Mutating a helical minibinder against a PARP-type domain

The binder covered a surface made of the target's N-terminal helix, which offers both leucines and lysines, and a neighboring stretch of strand and loop. The target was a PARP-type domain-containing protein from a Candidatus Rokubacteria bacterium, possibly a single domain of it. The 69-residue binder met this surface with its first and third helices.

Target sequence: MDTQALRILIRKKIRKKLDDGSLPHGSASTVWWSPGDGETCDACGMTITKGQLLMDGAARVGRGDWSVQFHVACFEVWNEERRTRKTA

Starting binder: SEYEILKAILESLFLEARERLGASFSDRVAAYRAEFERRMRENPDDEDAAMQPVMEAYDFVEQAIAANQ

All structures and outcomes here were computed, and none was tested experimentally. Each candidate was made from, and compared with, the reference, meaning the best design up to that point. Residues belong to the binder unless identified as the target's.

Candidate 1 mutated Glu16 to Arg, Gln52 to Met, Glu56 to Ala and Asp59 to Ser. Predicted affinity fell sharply, and no reliable complex emerged. Gln52 had hydrogen bonded to the backbone of target Thr47, Glu56 had rested against target Thr49, and Asp59 had hydrogen bonded to target Gln52. The mutations removed or shortened all three polar side chains, which may have loosened helix 3.

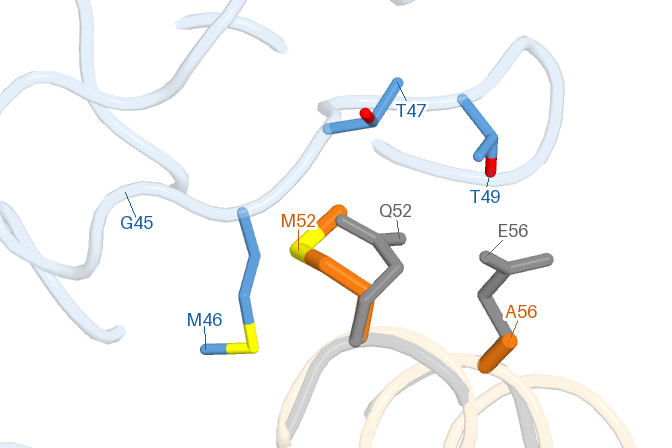
Gln52 to Met and Glu56 to Ala, overlaid on the reference pose, with old side chains gray, new ones orange and target Gly45, Met46, Thr47 and Thr49 blue. Throughout, dashed lines are the polar contacts of just the one model drawn; the text follows the consensus of the predictions, so the two can differ.

Candidate 2 changed Ser12 to His and Asp48 to Gln. The calculation strongly disfavored it and could not place the binder with confidence. Neutral glutamine cannot keep the salt bridge from Asp48 to target Lys13, but the bulkier histidine, at a position that had grazed target Asp2, could equally have been responsible.

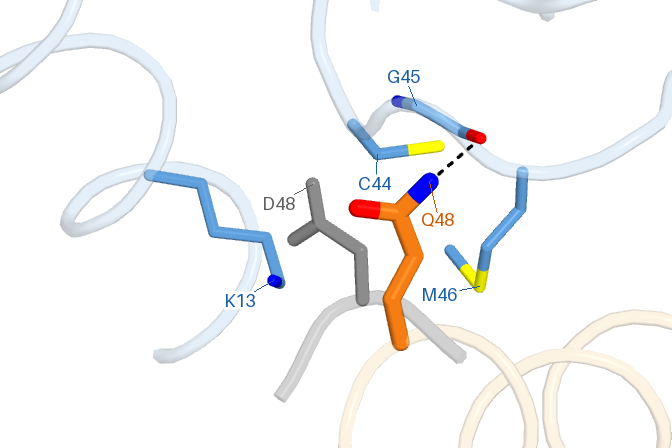
Asp48 to Gln beside target Lys13, Cys44 and Met46.

Candidate 3 introduced Met51 to Phe and Glu62 to Arg. Computed binding went up greatly. Met51 had touched target Lys13 and Met46; phenylalanine kept both and added target Leu6, Leu9 and Cys44, suggesting that a flat ring filled this largely hydrophobic site better. Arg62 reached target Met1 and Val72, where glutamate had made no steady contact, so either mutation may have contributed. Glu16 and the backbone of Met55 gained hydrogen bonds to the target, while Glu2 lost its salt bridge to target Lys12. This became the reference.

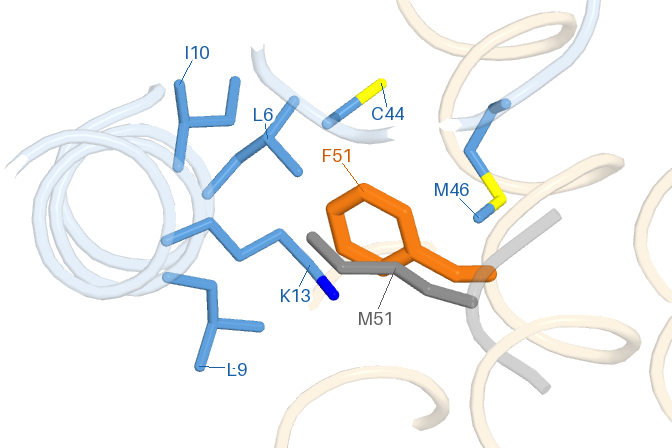
Met51 to Phe among target Leu6, Leu9, Ile10, Lys13, Cys44 and Met46.

Candidate 4 carried Arg20 to Met and Tyr58 to Lys. Predicted affinity was far lower, with the binder's position uncertain. Arg20 had only brushed target Met1, whereas Tyr58 had lain against target Met1, Thr3, Leu6 and Ala73. Trading that broad ring for a slender, charged chain was the likelier cause.

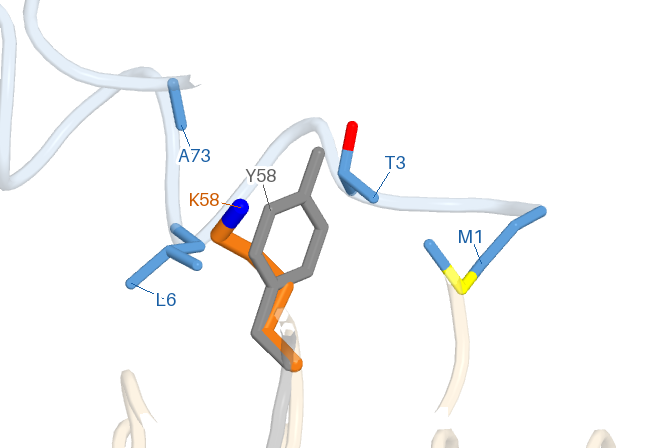
Tyr58 to Lys, overlaid on the reference pose, near target Met1, Thr3, Leu6 and Ala73.

Candidate 5 combined Ile5 to Leu, Asp48 to Glu, Glu56 to Asp and Ile65 to Arg. The modelled interface deteriorated badly, leaving no dependable pose. Ile5 had contacted target Leu9, Asp48 target Lys13 and Met46, and Glu56 target Thr49. Their replacements preserved chemistry but altered shape or reach, which may have mattered, as may the new charge at position 65, near target Met1.

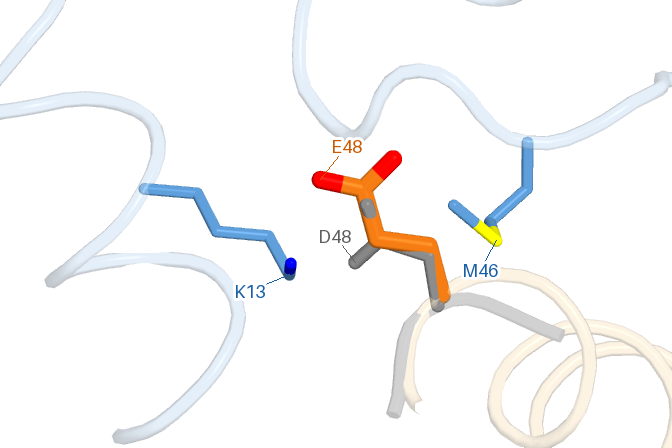
Asp48 to Glu, overlaid on the reference pose, beside target Lys13 and Met46.

Candidate 6 paired Ser12 to His with Asp48 to Glu. Computed binding dropped steeply, and the arrangement of the complex was unresolved. Keeping the negative charge near target Lys13 was therefore not enough. His12, shared with candidate 2, may have crowded the target's N-terminus, or position 48 may have needed a short side chain.

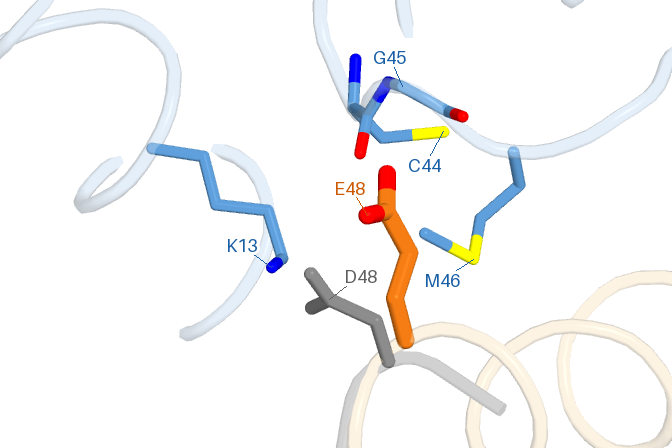
Asp48 to Glu, overlaid on the reference pose, with target Lys13, Cys44, Gly45 and Met46.

Candidate 7 mutated Ile5 to Glu, Ala8 to Lys, Tyr58 to His and Arg62 to Gln. Predicted affinity fell. Glu5 scarcely reached target Leu9, His58 kept target Thr3 and Leu6 but lost Met1 and Ala73, and Gln62 gave up target Met1 and Val72. Lys8 made no lasting contact, and the Met55 backbone hydrogen bond disappeared. Smaller or more polar residues apparently covered the surface less well.

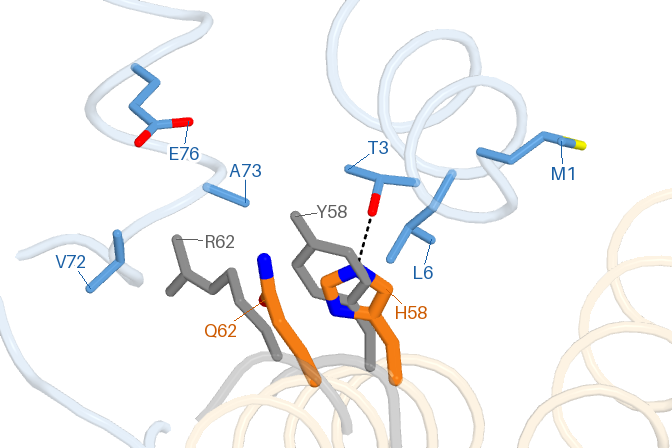
Tyr58 to His and Arg62 to Gln near target Met1, Thr3, Leu6, Val72 and Ala73.

Candidate 8 changed Glu16 to Trp, Asp48 to Tyr, Phe51 to Asp and Gln52 to Tyr. It was heavily disfavored by the calculation, which found no convincing way to dock it. Aspartate put a charge where Phe51 had nestled against target Leu6, Leu9 and Met46, probably a costly exchange. The three new rings also replaced side chains that had formed hydrogen bonds or a salt bridge.

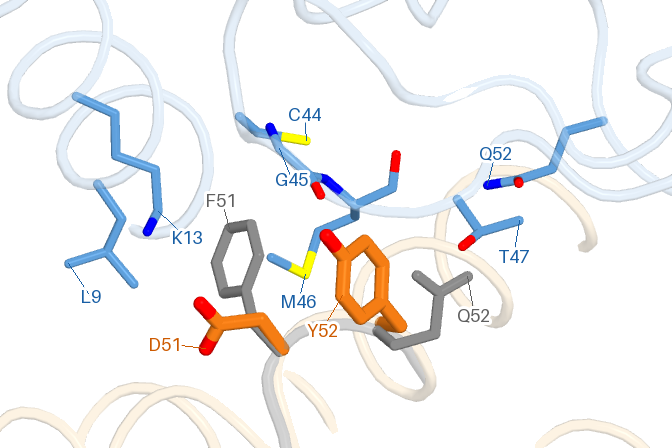
Phe51 to Asp and Gln52 to Tyr, overlaid on the reference pose, near target Leu9, Lys13, Met46 and Thr47.

Candidate 9 introduced Glu56 to His and Val61 to Glu. Predicted affinity was much lower, and the pose became unreliable. Histidine may have fitted poorly where Glu56 had met target Thr49. Val61 had hardly touched target Met1, but a charge there could have disturbed the binder's own packing.

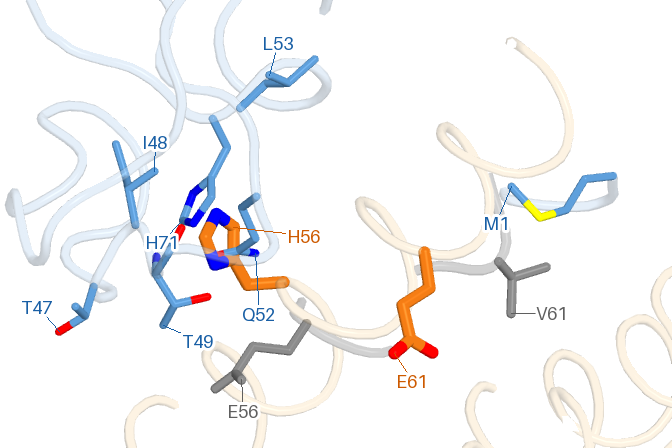
Glu56 to His and Val61 to Glu, overlaid on the reference pose, with target Met1, Thr49, Gln52 and His71.

Candidate 10 carried Ile9 to Ala and Gln52 to His. The modelled interface deteriorated severely, with no trustworthy placement. Alanine offered little of the hydrophobic bulk that Ile9 had set against target Ala5 and Leu6. Histidine can hydrogen bond, but its rigid ring may not have reached the backbone of target Thr47 as glutamine did.

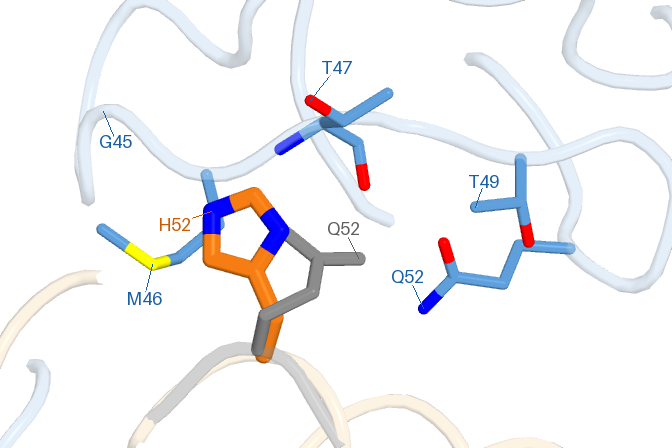
Gln52 to His, overlaid on the reference pose, beside target Met46, Thr47 and Thr49.

Candidate 11 paired Leu13 to Phe with Arg62 to Lys. Computed binding went down by a wide margin. Phe13 made fuller contact with target Met1, but Lys62 only skimmed that residue and lost target Val72, while Glu2 left target Leu9. Charge alone may not have replaced arginine's broad tip, or the larger Phe13 may have shifted helix 1.

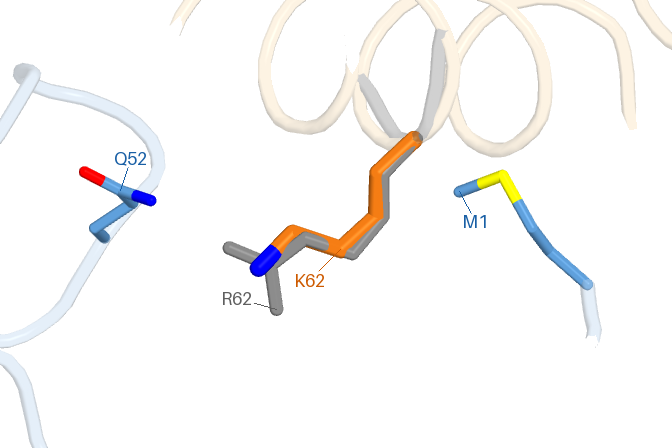
Arg62 to Lys, with the reference binder overlaid on the new pose, near target Met1 and Gln52.

Candidate 12 mutated Glu2 to Ala and Glu16 to Lys. Predicted affinity was lower. Ala2 lost the contact with target Leu9, and Lys16 lost the hydrogen bond to the backbone of target Met1. Both mutations also made the binder less negative, which plausibly suited the target's lysine- and arginine-rich helix poorly.

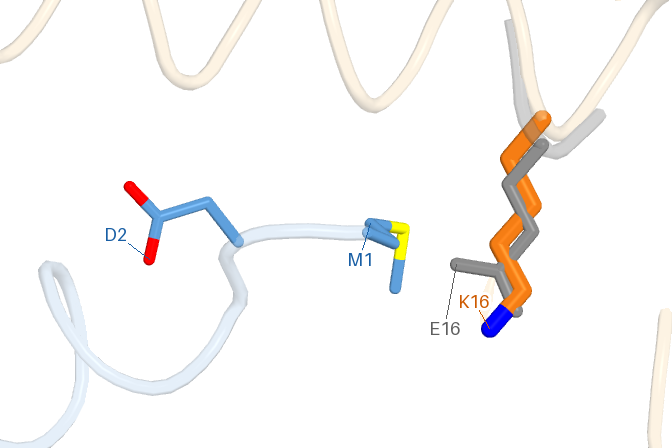
Glu16 to Lys beside target Met1 and Asp2.

Candidate 13 changed Ala30 to Gly and Pro53 to Val. Predicted affinity rose, and this became the reference. Neither position touched the target steadily before or after, so the contacts did not explain the gain. Removing a proline may have regularized helix 3. Asp48 lost its salt bridge to target Lys13, suggesting that this pairing was dispensable.

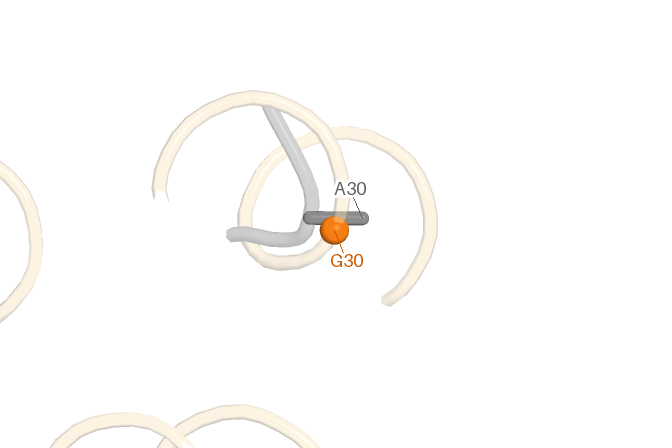
Ala30 to Gly, with no target residue close enough to draw.

Candidate 14 combined Glu2 to Asp, Tyr3 to Ile, Ile9 to Val and Glu16 to Met. The modelled interface improved, and all four mutations were carried forward. Asp2 rested on target Leu9 and restored the salt bridge to target Lys12. Val9 kept target Leu6 but released Ala5, Met16 left target Met1 and grazed Thr3, and Ile3, like the tyrosine, made no steady contact. Phe51 gained target Ile10 and Val54 gained target Leu6, hinting at closer seating that could not be credited to any one mutation.

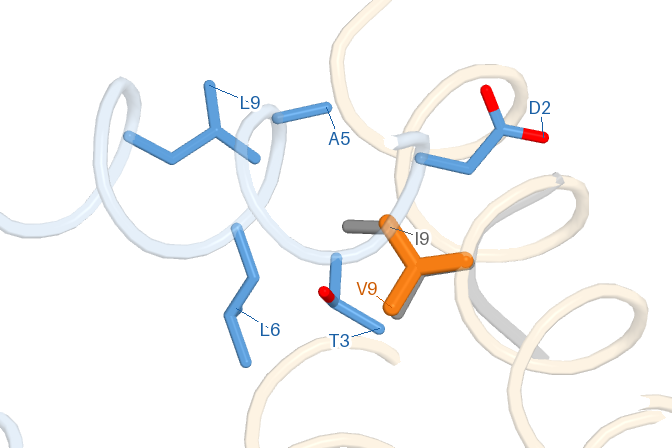
Ile9 to Val near target Asp2, Thr3, Ala5, Leu6 and Leu9.

Candidate 15 introduced Ser24 to Ala and Ala31 to Arg. Computed binding stayed about level, and the reference was retained. Both positions lay in helix 2 and had no regular contact with the target in either design.

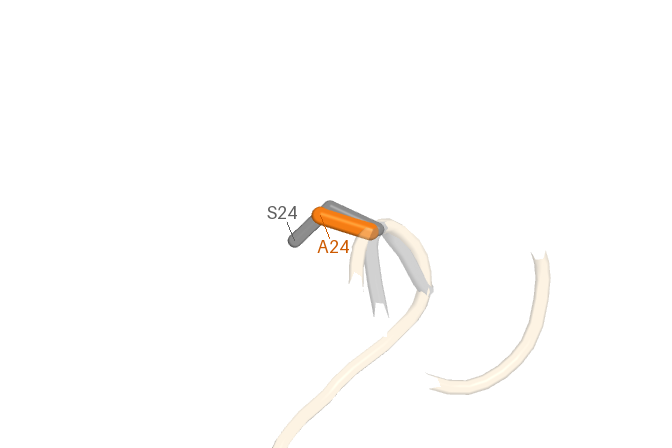
Ser24 to Ala, with no target residue within drawing range.

Candidate 16 carried Leu6 to Phe and Phe51 to Trp. The calculation strongly disfavored the pair and gave no well-defined complex. Leu6 and Phe51 had both leaned on target Leu9, with Phe51 also enclosed by target Leu6, Ile10, Lys13, Cys44 and Met46. Enlarging both probably overfilled the space.

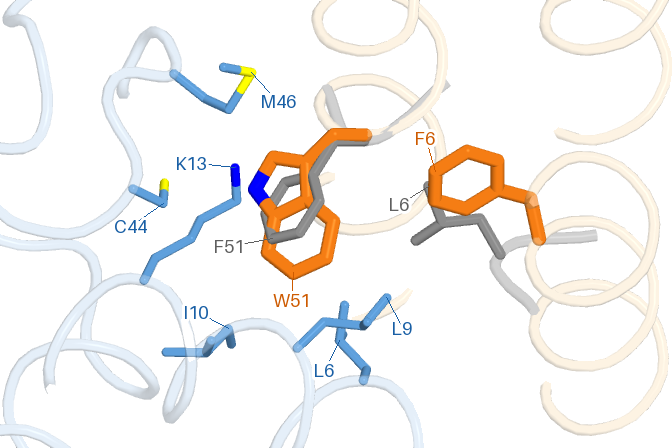
Phe51 to Trp and Leu6 to Phe, overlaid on the reference pose, among target Leu6, Leu9, Ile10, Lys13 and Met46.

Candidate 17 mutated Ile5 to Met, Leu6 to Ala, Phe51 to Arg and Met55 to Pro. Predicted affinity plunged, and the binder could not be located reliably. Ile5 and Leu6 had covered target Leu9, and Met55 had covered target Leu6, Ile10 and His71. Ala6 removed bulk, Arg51 brought a charge into the hydrophobic center, and Pro55 risked kinking helix 3; any of these might have sufficed.

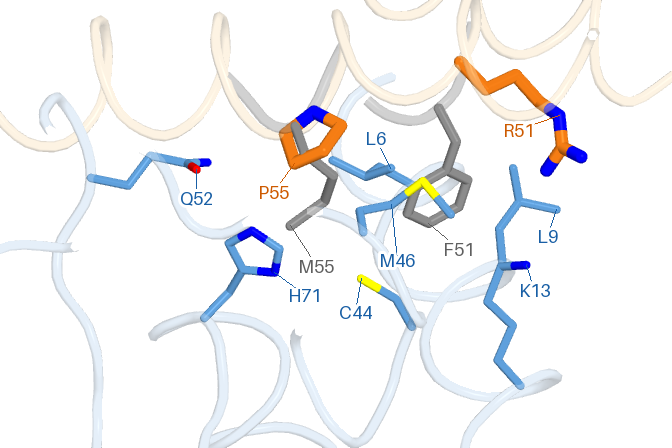
Phe51 to Arg and Met55 to Pro, overlaid on the reference pose, near target Leu6, Leu9, Lys13, Met46 and His71.

Candidate 18 paired Ile5 to His with Leu13 to Ala. Computed binding went down substantially. His5 kept only marginal contact with target Leu9, Ala13 no longer reached target Thr3, and Val54 lost target Leu6. Arg62 escaped the like charge of target Arg7, but this apparently did not offset the lost packing.

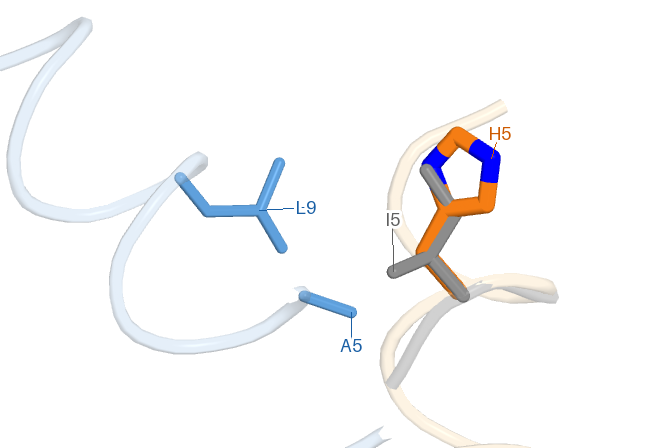
Ile5 to His beside target Ala5 and Leu9.

Candidate 19 changed Ile5 to Arg, Gln52 to Arg, Glu56 to Lys and Arg62 to Gly. Predicted affinity was far lower, and no credible pose remained. Positive charges replaced the residues that had met target Leu9, Met46, Thr47 and Thr49, possibly repelling the target's basic helix. Gly62 also removed a salt bridge that Arg62 had by then formed with target Glu76.

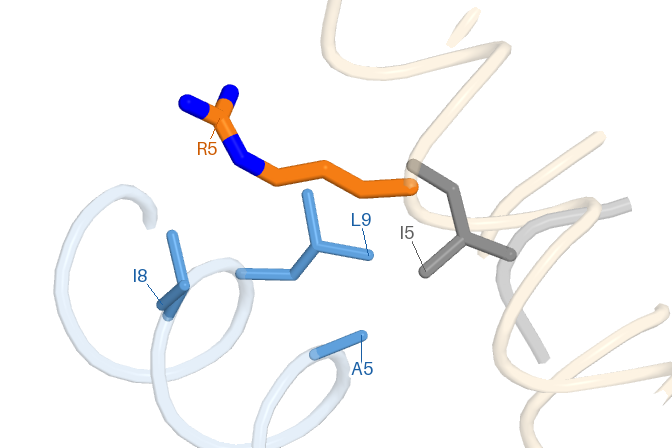
Ile5 to Arg, overlaid on the reference pose, near target Ala5, Ile8 and Leu9.

The best design overall was candidate 14, which also held the mutations of candidates 3 and 13. Its interface was modelled with confidence, and its predicted affinity was far higher than that of the starting binder.

Final binder: SDIEILKAVLESLFLMARERLGASFSDRVGAYRAEFERRMRENPDDEDAAFQVVMEAYDFVRQAIAANQ

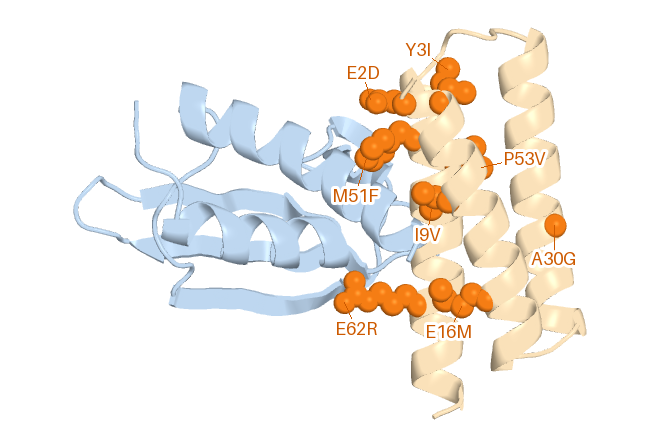
The final complex, with the target pale blue, the binder pale orange and the side chains that differ from the start as orange spheres.

Because mutations came in groups, the preferences at single positions remained inferences. The predictions favored a close-fitting hydrophobic center: Phe51 between the target's helix and Met46, with Val54, Met55 and the ring of Tyr58 around target Leu6. On helix 1 they favored aliphatic side chains, with Ile5 and Leu6 on target Leu9, Val9 on target Leu6 and Leu13 on target Thr3.

Around this center, the predictions favored polar residues of suitable reach: Gln52 for the backbone of target Thr47, Glu56 against target Thr49, Asp59 for target Gln52 and Gln63 for the backbone of target Gly51. Asp2 paired with target Lys12 and Arg62 with target Glu76, although Arg62 also lay near target Arg7. Small Ser12 and Asp48 were retained, and the design without Pro53 was preferred.

The calculation disfavored designs that put charge or extra bulk into the hydrophobic center, placed polar residues at position 5, cut Leu6, Ile9 or Leu13 down to alanine, or replaced Gln52, Glu56 or Tyr58.